The target was bacterial serine acetyltransferase.

Target sequence: MDAFNNASMGTNIGFGAVFDGISHFPHGLYGIIVTPYAKIGKEVRIFHQVTIGDDGRGKENAPIIHDNVFIYPGAKVVGKCEIGEGAIIGANAVVSFDVPPYAIVTAPKPTVHIKEKADNEVHI

Starting minibinder sequence: SAYERELERQYQNIRRAAREVFEDPEELENFAESVLAAAEENGGDLELLTHAAALREALEELRASQ

Backbone model:
Amino acid sequence: MDAFNNASMGTNIGFGAVFDGISHFPHGLYGIIVTPYAKIGKEVRIFHQVTIGDDGRGKENAPIIHDNVFIYPGAKVVGKCEIGEGAIIGANAVVSFDVPPYAIVTAPKPTVHIKEKADNEVHI
Amino acid sequence: SAYERELERQYQNIRRAAREVFEDPEELENFAESVLAAAEENGGDLELLTHAAALREALEELRASQ
Repeated sequence: MDAFNNASMGTNIGFGAVFDGISHFPHGLYGIIVTPYAKIGKEVRIFHQVTIGDDGRGKENAPIIHDNVFIYPGAKVVGKCEIGEGAIIGANAVVSFDVPPYAIVTAPKPTVHIKEKADNEVHI
Repeated sequence: SAYERELERQYQNIRRAAREVFEDPEELENFAESVLAAAEENGGDLELLTHAAALREALEELRASQ
């Protein structure tokens, strides 16, 4: 059933990904991508549109997600990194580094850069 | 219900964690707003709405302490 649902919900949970105990998908598997090399602990909550990916350099370069981690919608956890027990990965945050237990990672507030106004004017 | 008790535990855990971590109200507010936006994109997801409410309470507590 999960393989069929993967195709219909735009998800890809790689064959071989290791889940230790119960993980929770509060919104089902919509938009969730998990590398086959990831290791995911107990009671991890993975919201929609989350990517847990390797860096393309081999199976040892995939994330390890420890117990009780919350991964909010749109977050990307990629490459060789360990996400400590109880950590919170904020919505749309991009994480490629180790996160201490019980830490909160947030996406930065967007930055506005103003360019010179005349350069884009081409049509009348 | 057991589900309601679980949501209350998540609420208090999130509120407490945010109070321990954030010193800048603007950073906490931005995080709270991002969680609320995610909740509303899914038609008002109760779990995410609960987390957003917990972050807002933490924000109010942080502002009151400064």

Every structure here was computed rather than measured, and every outcome rests on a prediction model's score for the interface.

Round 1 changed E to D at position 47, in helix 3 of the binder, and the variant was far inferior to the starting design by the score. E47 had rested against target P26 and formed a salt bridge with target R45. With D47, the model could no longer place the binder reliably. D keeps the negative charge but is one methylene shorter, so the loss of reach may have been the cause. The starting design was retained.

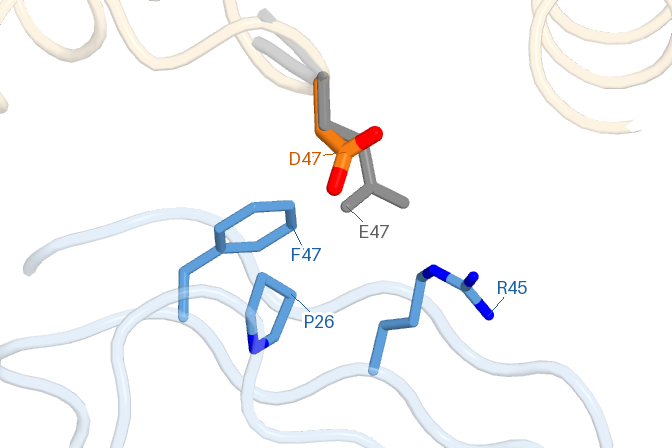
E to D at binder position 47, overlaid on the earlier design's pose, with the old side chain in gray, the new one in orange and target P26, R45 and F47 in blue. Only one of the repeated predictions is pictured each time, with dashes for its possible hydrogen bonds; some don't hold up in repeat predictions, and the text doesn't count them.

Round 2 changed V to N at position 21, in helix 1, and left the score essentially level. V21 had made a nonpolar contact with target I104. N21 touched target A103 and I104 and hydrogen-bonded to the backbone of target Y102, while binder I14 lost its contact with target F70. The gains and the loss may have offset each other, and the substitution was not kept.

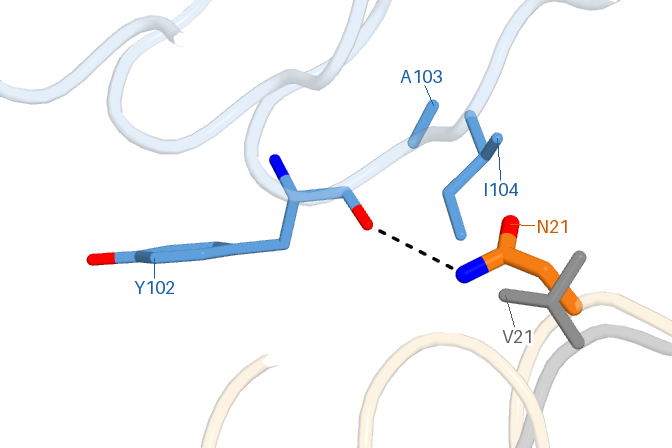
V to N at binder position 21, with target Y102, A103 and I104.

In round 3, Q to Y at position 10, in helix 1, proved far inferior by the score. Q10 had only grazed target R45, and the variant had no dependable predicted position on the target. A rigid ring may have been hard to fit where a flexible amide had been, although no new contacts were available to confirm this.

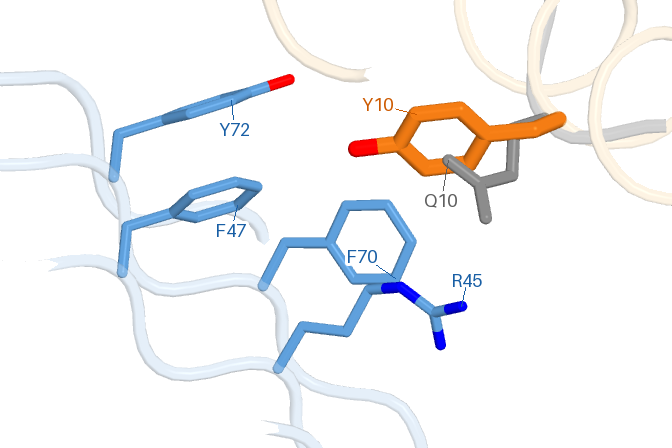
Q to Y at binder position 10, overlaid on the earlier design's pose, with target R45, F47, F70 and Y72.

In round 4, N to Y at position 13, also in helix 1, proved far superior by the score. N13 had made no consistent contact with the target, whereas Y13 lay against target F70 and hydrogen-bonded to the backbone of target G86. The larger side chain probably helped by spanning a gap and covering an aromatic surface. The gain came even though binder R9 now lay near target R45, another positive charge. This variant became the best design so far, and Y13 was carried forward.

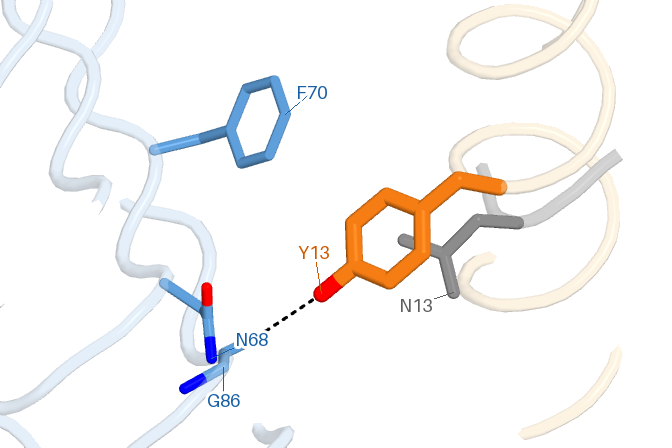
N to Y at binder position 13, with target N68, F70 and G86.

Round 5 repeated E to D at position 47, now with Y13 present, and the result was on a par with the best design so far. D47 gave up the contact with target P26 and the salt bridge with target R45, and leaned on target F47 instead. Binder R9 also ceased to lie close to R45. The contrast with round 1 suggested that Y13 anchored the binder well enough to make this salt bridge dispensable, so the cost of a substitution can depend on the rest of the interface. E47 stayed.

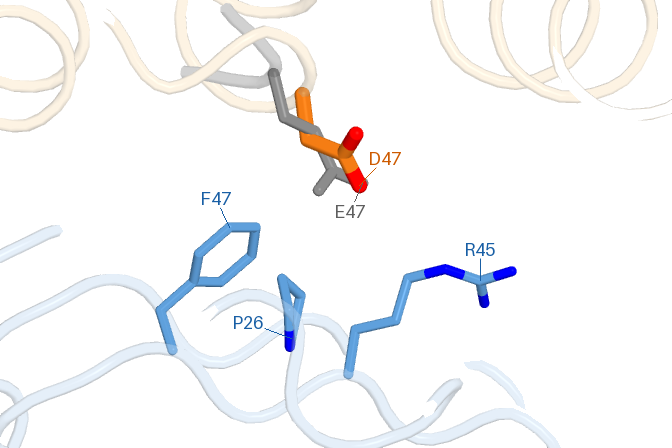
E to D at binder position 47, with target P26, R45 and F47.

Round 6 changed V to T at position 21, with no appreciable effect on the score. T has nearly the same branched shape as V, with a hydroxyl in place of one methyl, and it kept the contact with target I104. That similarity probably explained the tie, and V21 remained.

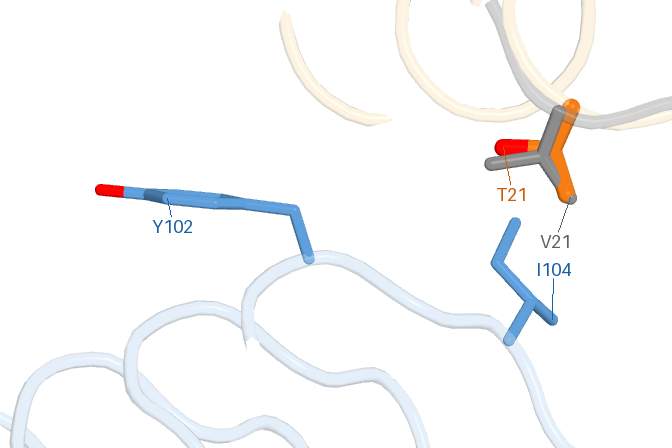
V to T at binder position 21, with target Y102 and I104.

V to Q at position 21, in round 7, was comparable by the score to the best design so far. Q21 preserved the contact with target I104 and added a hydrogen bond to the backbone of target Y102, while binder Q10 settled against target R45. As in round 2, an extra hydrogen bond brought no clear benefit, perhaps because an amide must give up bonds to water in order to form it. The substitution was set aside.

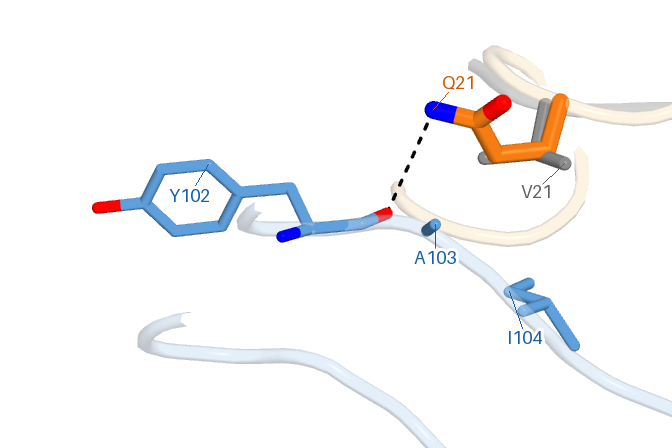
V to Q at binder position 21, with target Y102, A103 and I104.

Round 8 changed L to V at position 48, in helix 3, and the score rated the variant far inferior. L48 had fitted against target F47, Y72 and P73, but the shorter V reached only F47. Binder D45 also lost its hydrogen bond to target H27, and binder E47 its contact with target P26. A new contact between binder I14 and target I88 did not compensate. The length of L seemed to matter both for filling this nonpolar patch and for seating its neighbors.

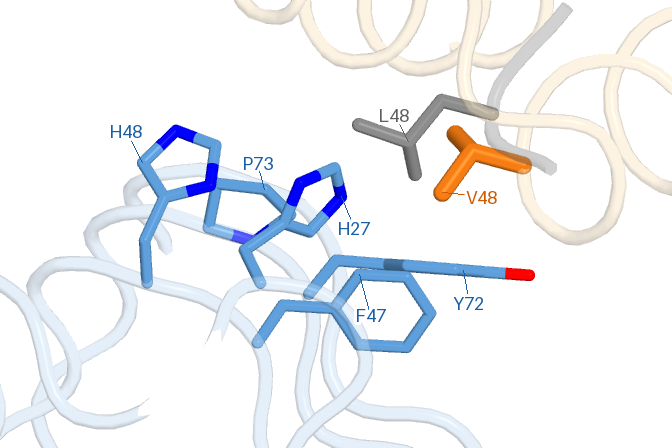
L to V at binder position 48, with target H27, F47, H48, Y72 and P73.

In round 9, Q to M at position 10 gave a design that was far inferior by the score. Where Q10 had brushed target R45, M10 lay against target F70, and binder R9 was no longer near R45. Both changes looked harmless or even helpful, so the contacts did not explain the result. Together with round 3, it suggested that this position suited the polar amide better than a more hydrophobic side chain.

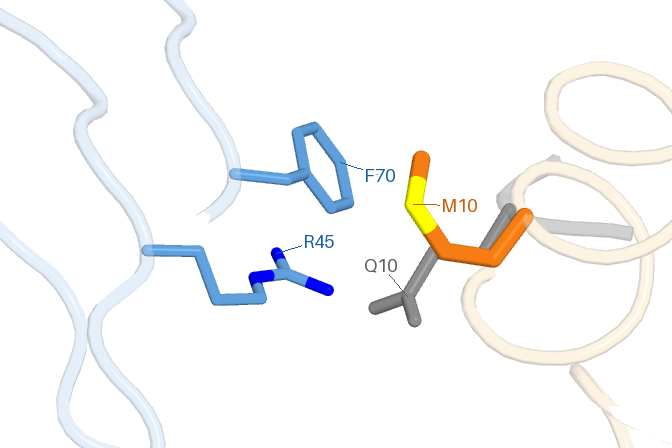
Q to M at binder position 10, with target R45 and F70.

Round 10 changed E to D at position 4, near the start of helix 1, and the score was about the same. Neither residue had a lasting contact with the target, and the charge was conserved, so the interface was probably little affected. E4 was kept.

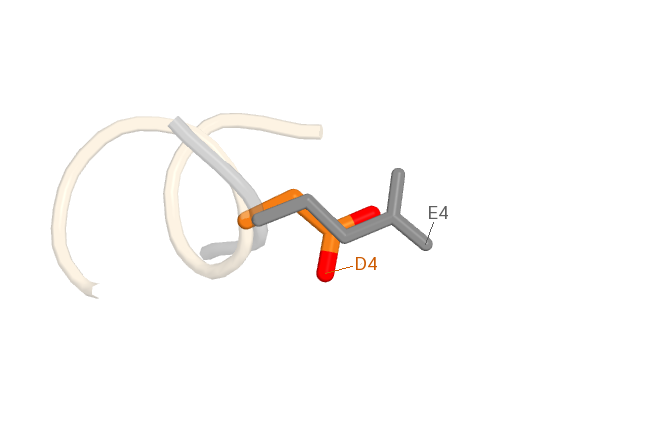
E to D at binder position 4, with no target residue near enough to be drawn.

Round 11 changed H to W at position 51, in helix 3, and by the score the variant was greatly inferior. H51 had sat among target F47, F70 and Y72 and formed a hydrogen bond to Y72. With W51, the predicted placement of the binder became uncertain. The double ring was probably too large for this aromatic cluster, and it may also have been unable to reproduce the hydrogen bond.

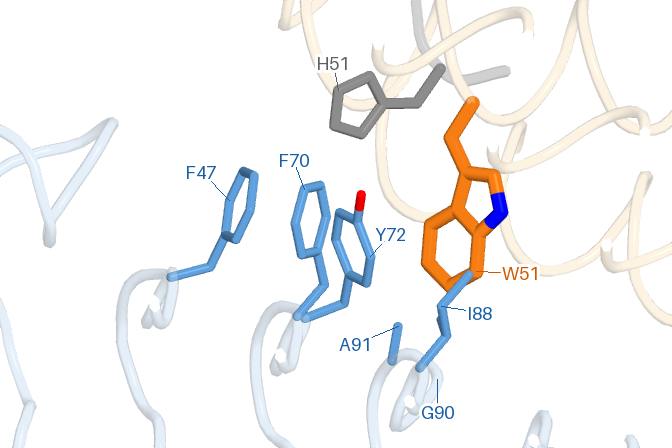
H to W at binder position 51, with target F47, F70, Y72, I88, G90 and A91.

L to K at position 48, in round 12, was far inferior by the score. In place of the contacts of L48 with target F47, Y72 and P73, the model found no trustworthy arrangement of the complex. Burying a charged amine against nonpolar rings is generally costly. Taken with round 8, the result implied that position 48 needed both sufficient reach and a hydrophobic tip.

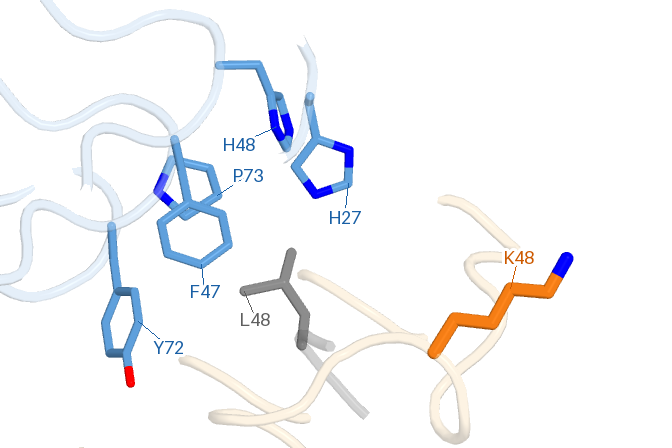
L to K at binder position 48, overlaid on the earlier design's pose, with target H27, F47, H48, Y72 and P73.

Round 13 changed Y to F at position 13, and the two designs were roughly equal by the score. Removing the hydroxyl removed the hydrogen bond to the backbone of target G86, but the ring still met target F70 and now touched target I88 as well. Binder R9 no longer approached target R45. This comparison pointed to the aromatic ring as the likely source of the gain in round 4. Y13 was retained.

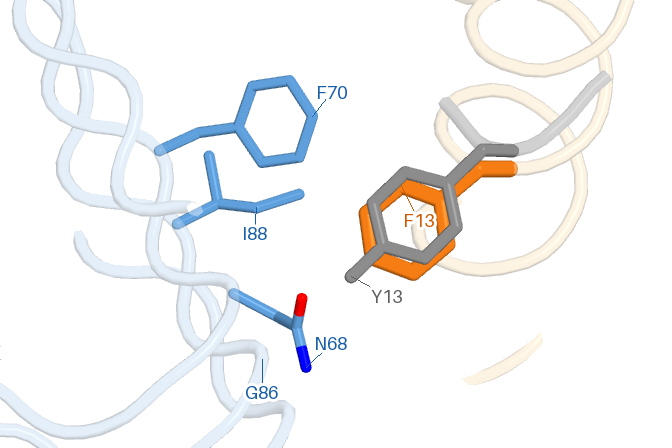
Y to F at binder position 13, with target N68, F70, G86 and I88.

In round 14, E to T at position 47 made little difference to the score. Like D in round 5, T exchanged the contact with target P26 and the salt bridge with target R45 for a contact with target F47. With Y13 present, a negative charge therefore appeared unnecessary here. The best design so far kept E47.

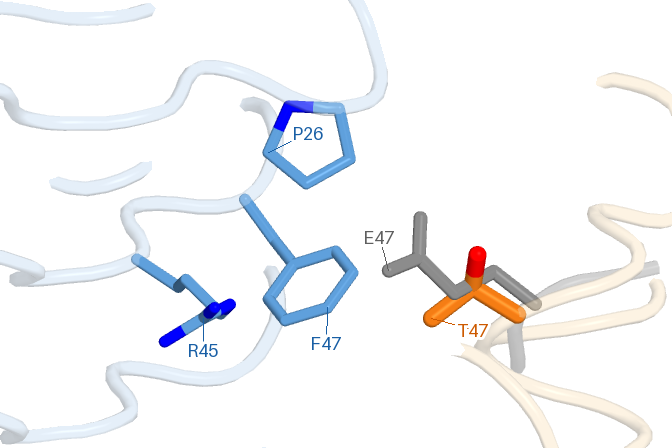
E to T at binder position 47, with target P26, R45 and F47.

Round 15 changed E to W at position 47, which left the design far inferior by the score. W47 lost the salt bridge with target R45 and only skimmed target P26 and F47. Because D and T had lost the same salt bridge without penalty in this background, the likelier cause was a bulky ring that could not settle against the target.

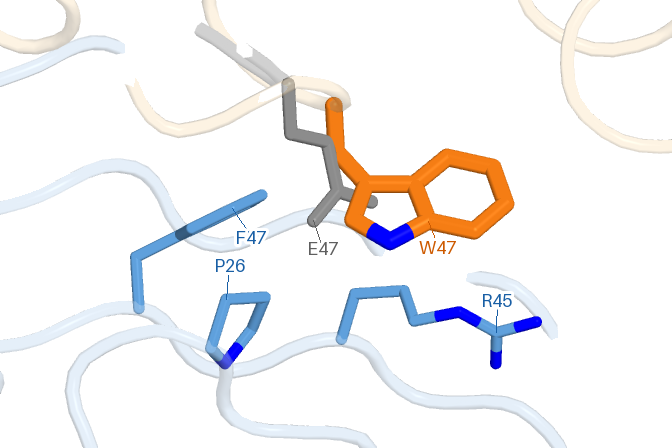
E to W at binder position 47, with target P26, R45 and F47.

In round 16, I to W at position 14, in helix 1, was judged far inferior by the score. I14 had been in light contact with target F70, Y72 and I88, and the variant could not be positioned with confidence. Light contact need not mean spare room, and W may have wedged the two surfaces apart.

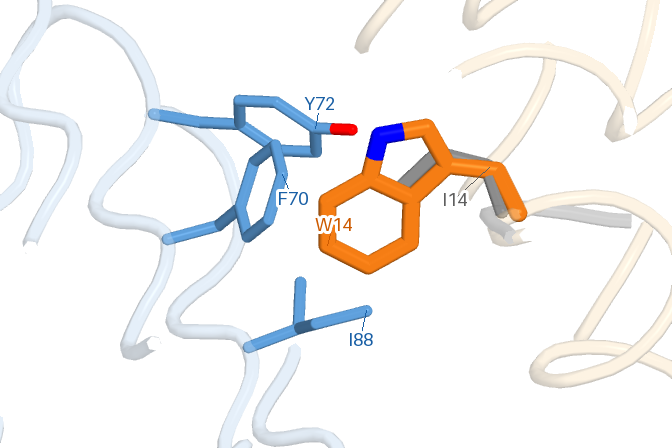
I to W at binder position 14, overlaid on the earlier design's pose, with target F70, Y72 and I88.

Round 17 changed A to W at position 17, one turn further along helix 1, and the outcome was greatly inferior by the score. The methyl group of A17 had just reached target I88 and I104, while W17 left the model without a reliable complex. A small residue here probably allowed the helix to lie close to the target.

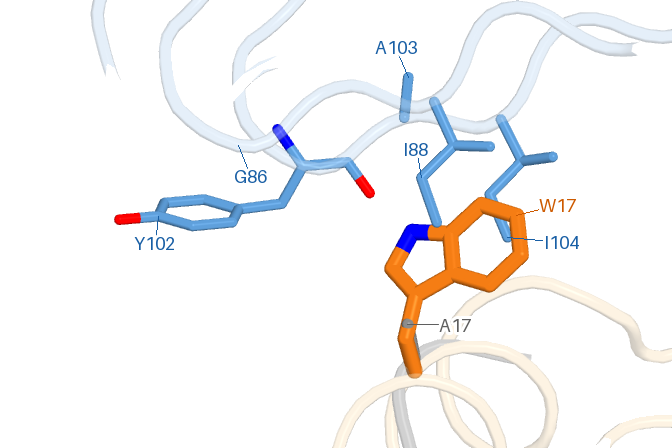
A to W at binder position 17, overlaid on the earlier design's pose, with target G86, I88, Y102, A103 and I104.

Round 18 changed E to R at position 20, in helix 1, and the variant was superior by the score, though by a smaller margin than in round 4. E20 had made no persistent contact with the target, and R20 lightly touched target Y102. The guanidinium group of R can interact favorably with an aromatic ring, but so faint a contact did not fully explain the gain, and the reversal of charge may also have contributed. R20 was kept.

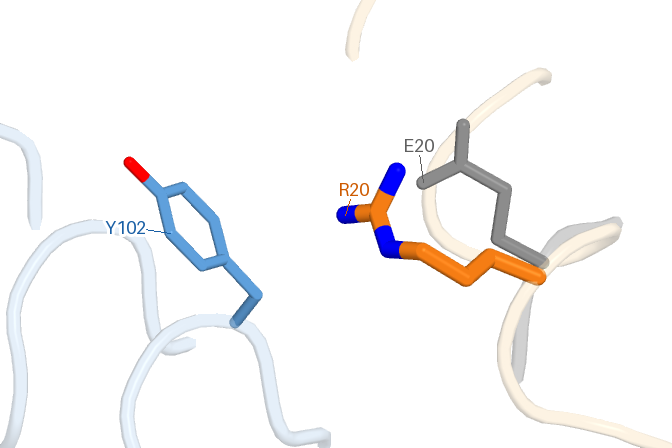
E to R at binder position 20, with target Y102.

The best design of the series combined N to Y at position 13 with E to R at position 20. It was far superior to the starting design by the score, and its interface was predicted with confidence.

Final sequence: SAYERELERQYQYIRRAARRVFEDPEELENFAESVLAAAEENGGDLELLTHAAALREALEELRASQ

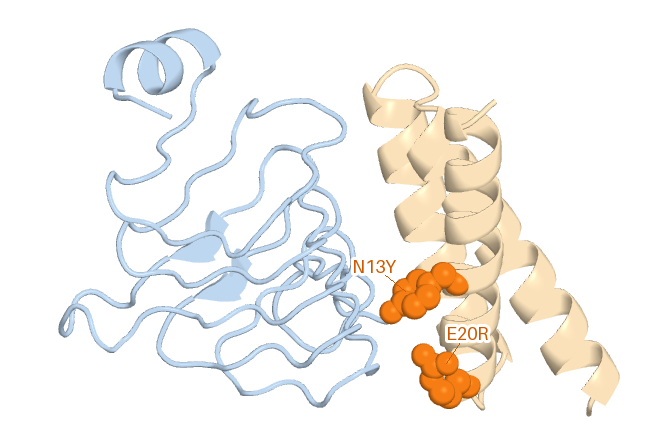
The whole final complex, with the target in pale blue, the binder in pale orange and the substituted side chains Y13 and R20 as orange spheres.

Against this target, the predictions favored a binder that covered the nonpolar loop surface formed by target F47, F70, Y72 and P73. On the binder, that meant an aromatic ring at position 13, either Y or F, a hydrophobic side chain with the reach of L at position 48, and the compact, hydrogen-bonding ring of H at position 51. Q was preferred to Y or M at position 10, and R to E at position 20. In the final model, binder F22, F31, V35 and A38 extended the nonpolar contact, binder E6 paired with target R45, and binder D45 hydrogen-bonded to target H27, although none of these positions was varied.

The predictions were more tolerant at binder position 21, where V, N, T and Q all reached target I104, and at position 47, where D or T could replace E once Y13 was present. They disfavored shortening or charging position 48, and they disfavored the bulk of W at positions 14, 17, 47 and 51.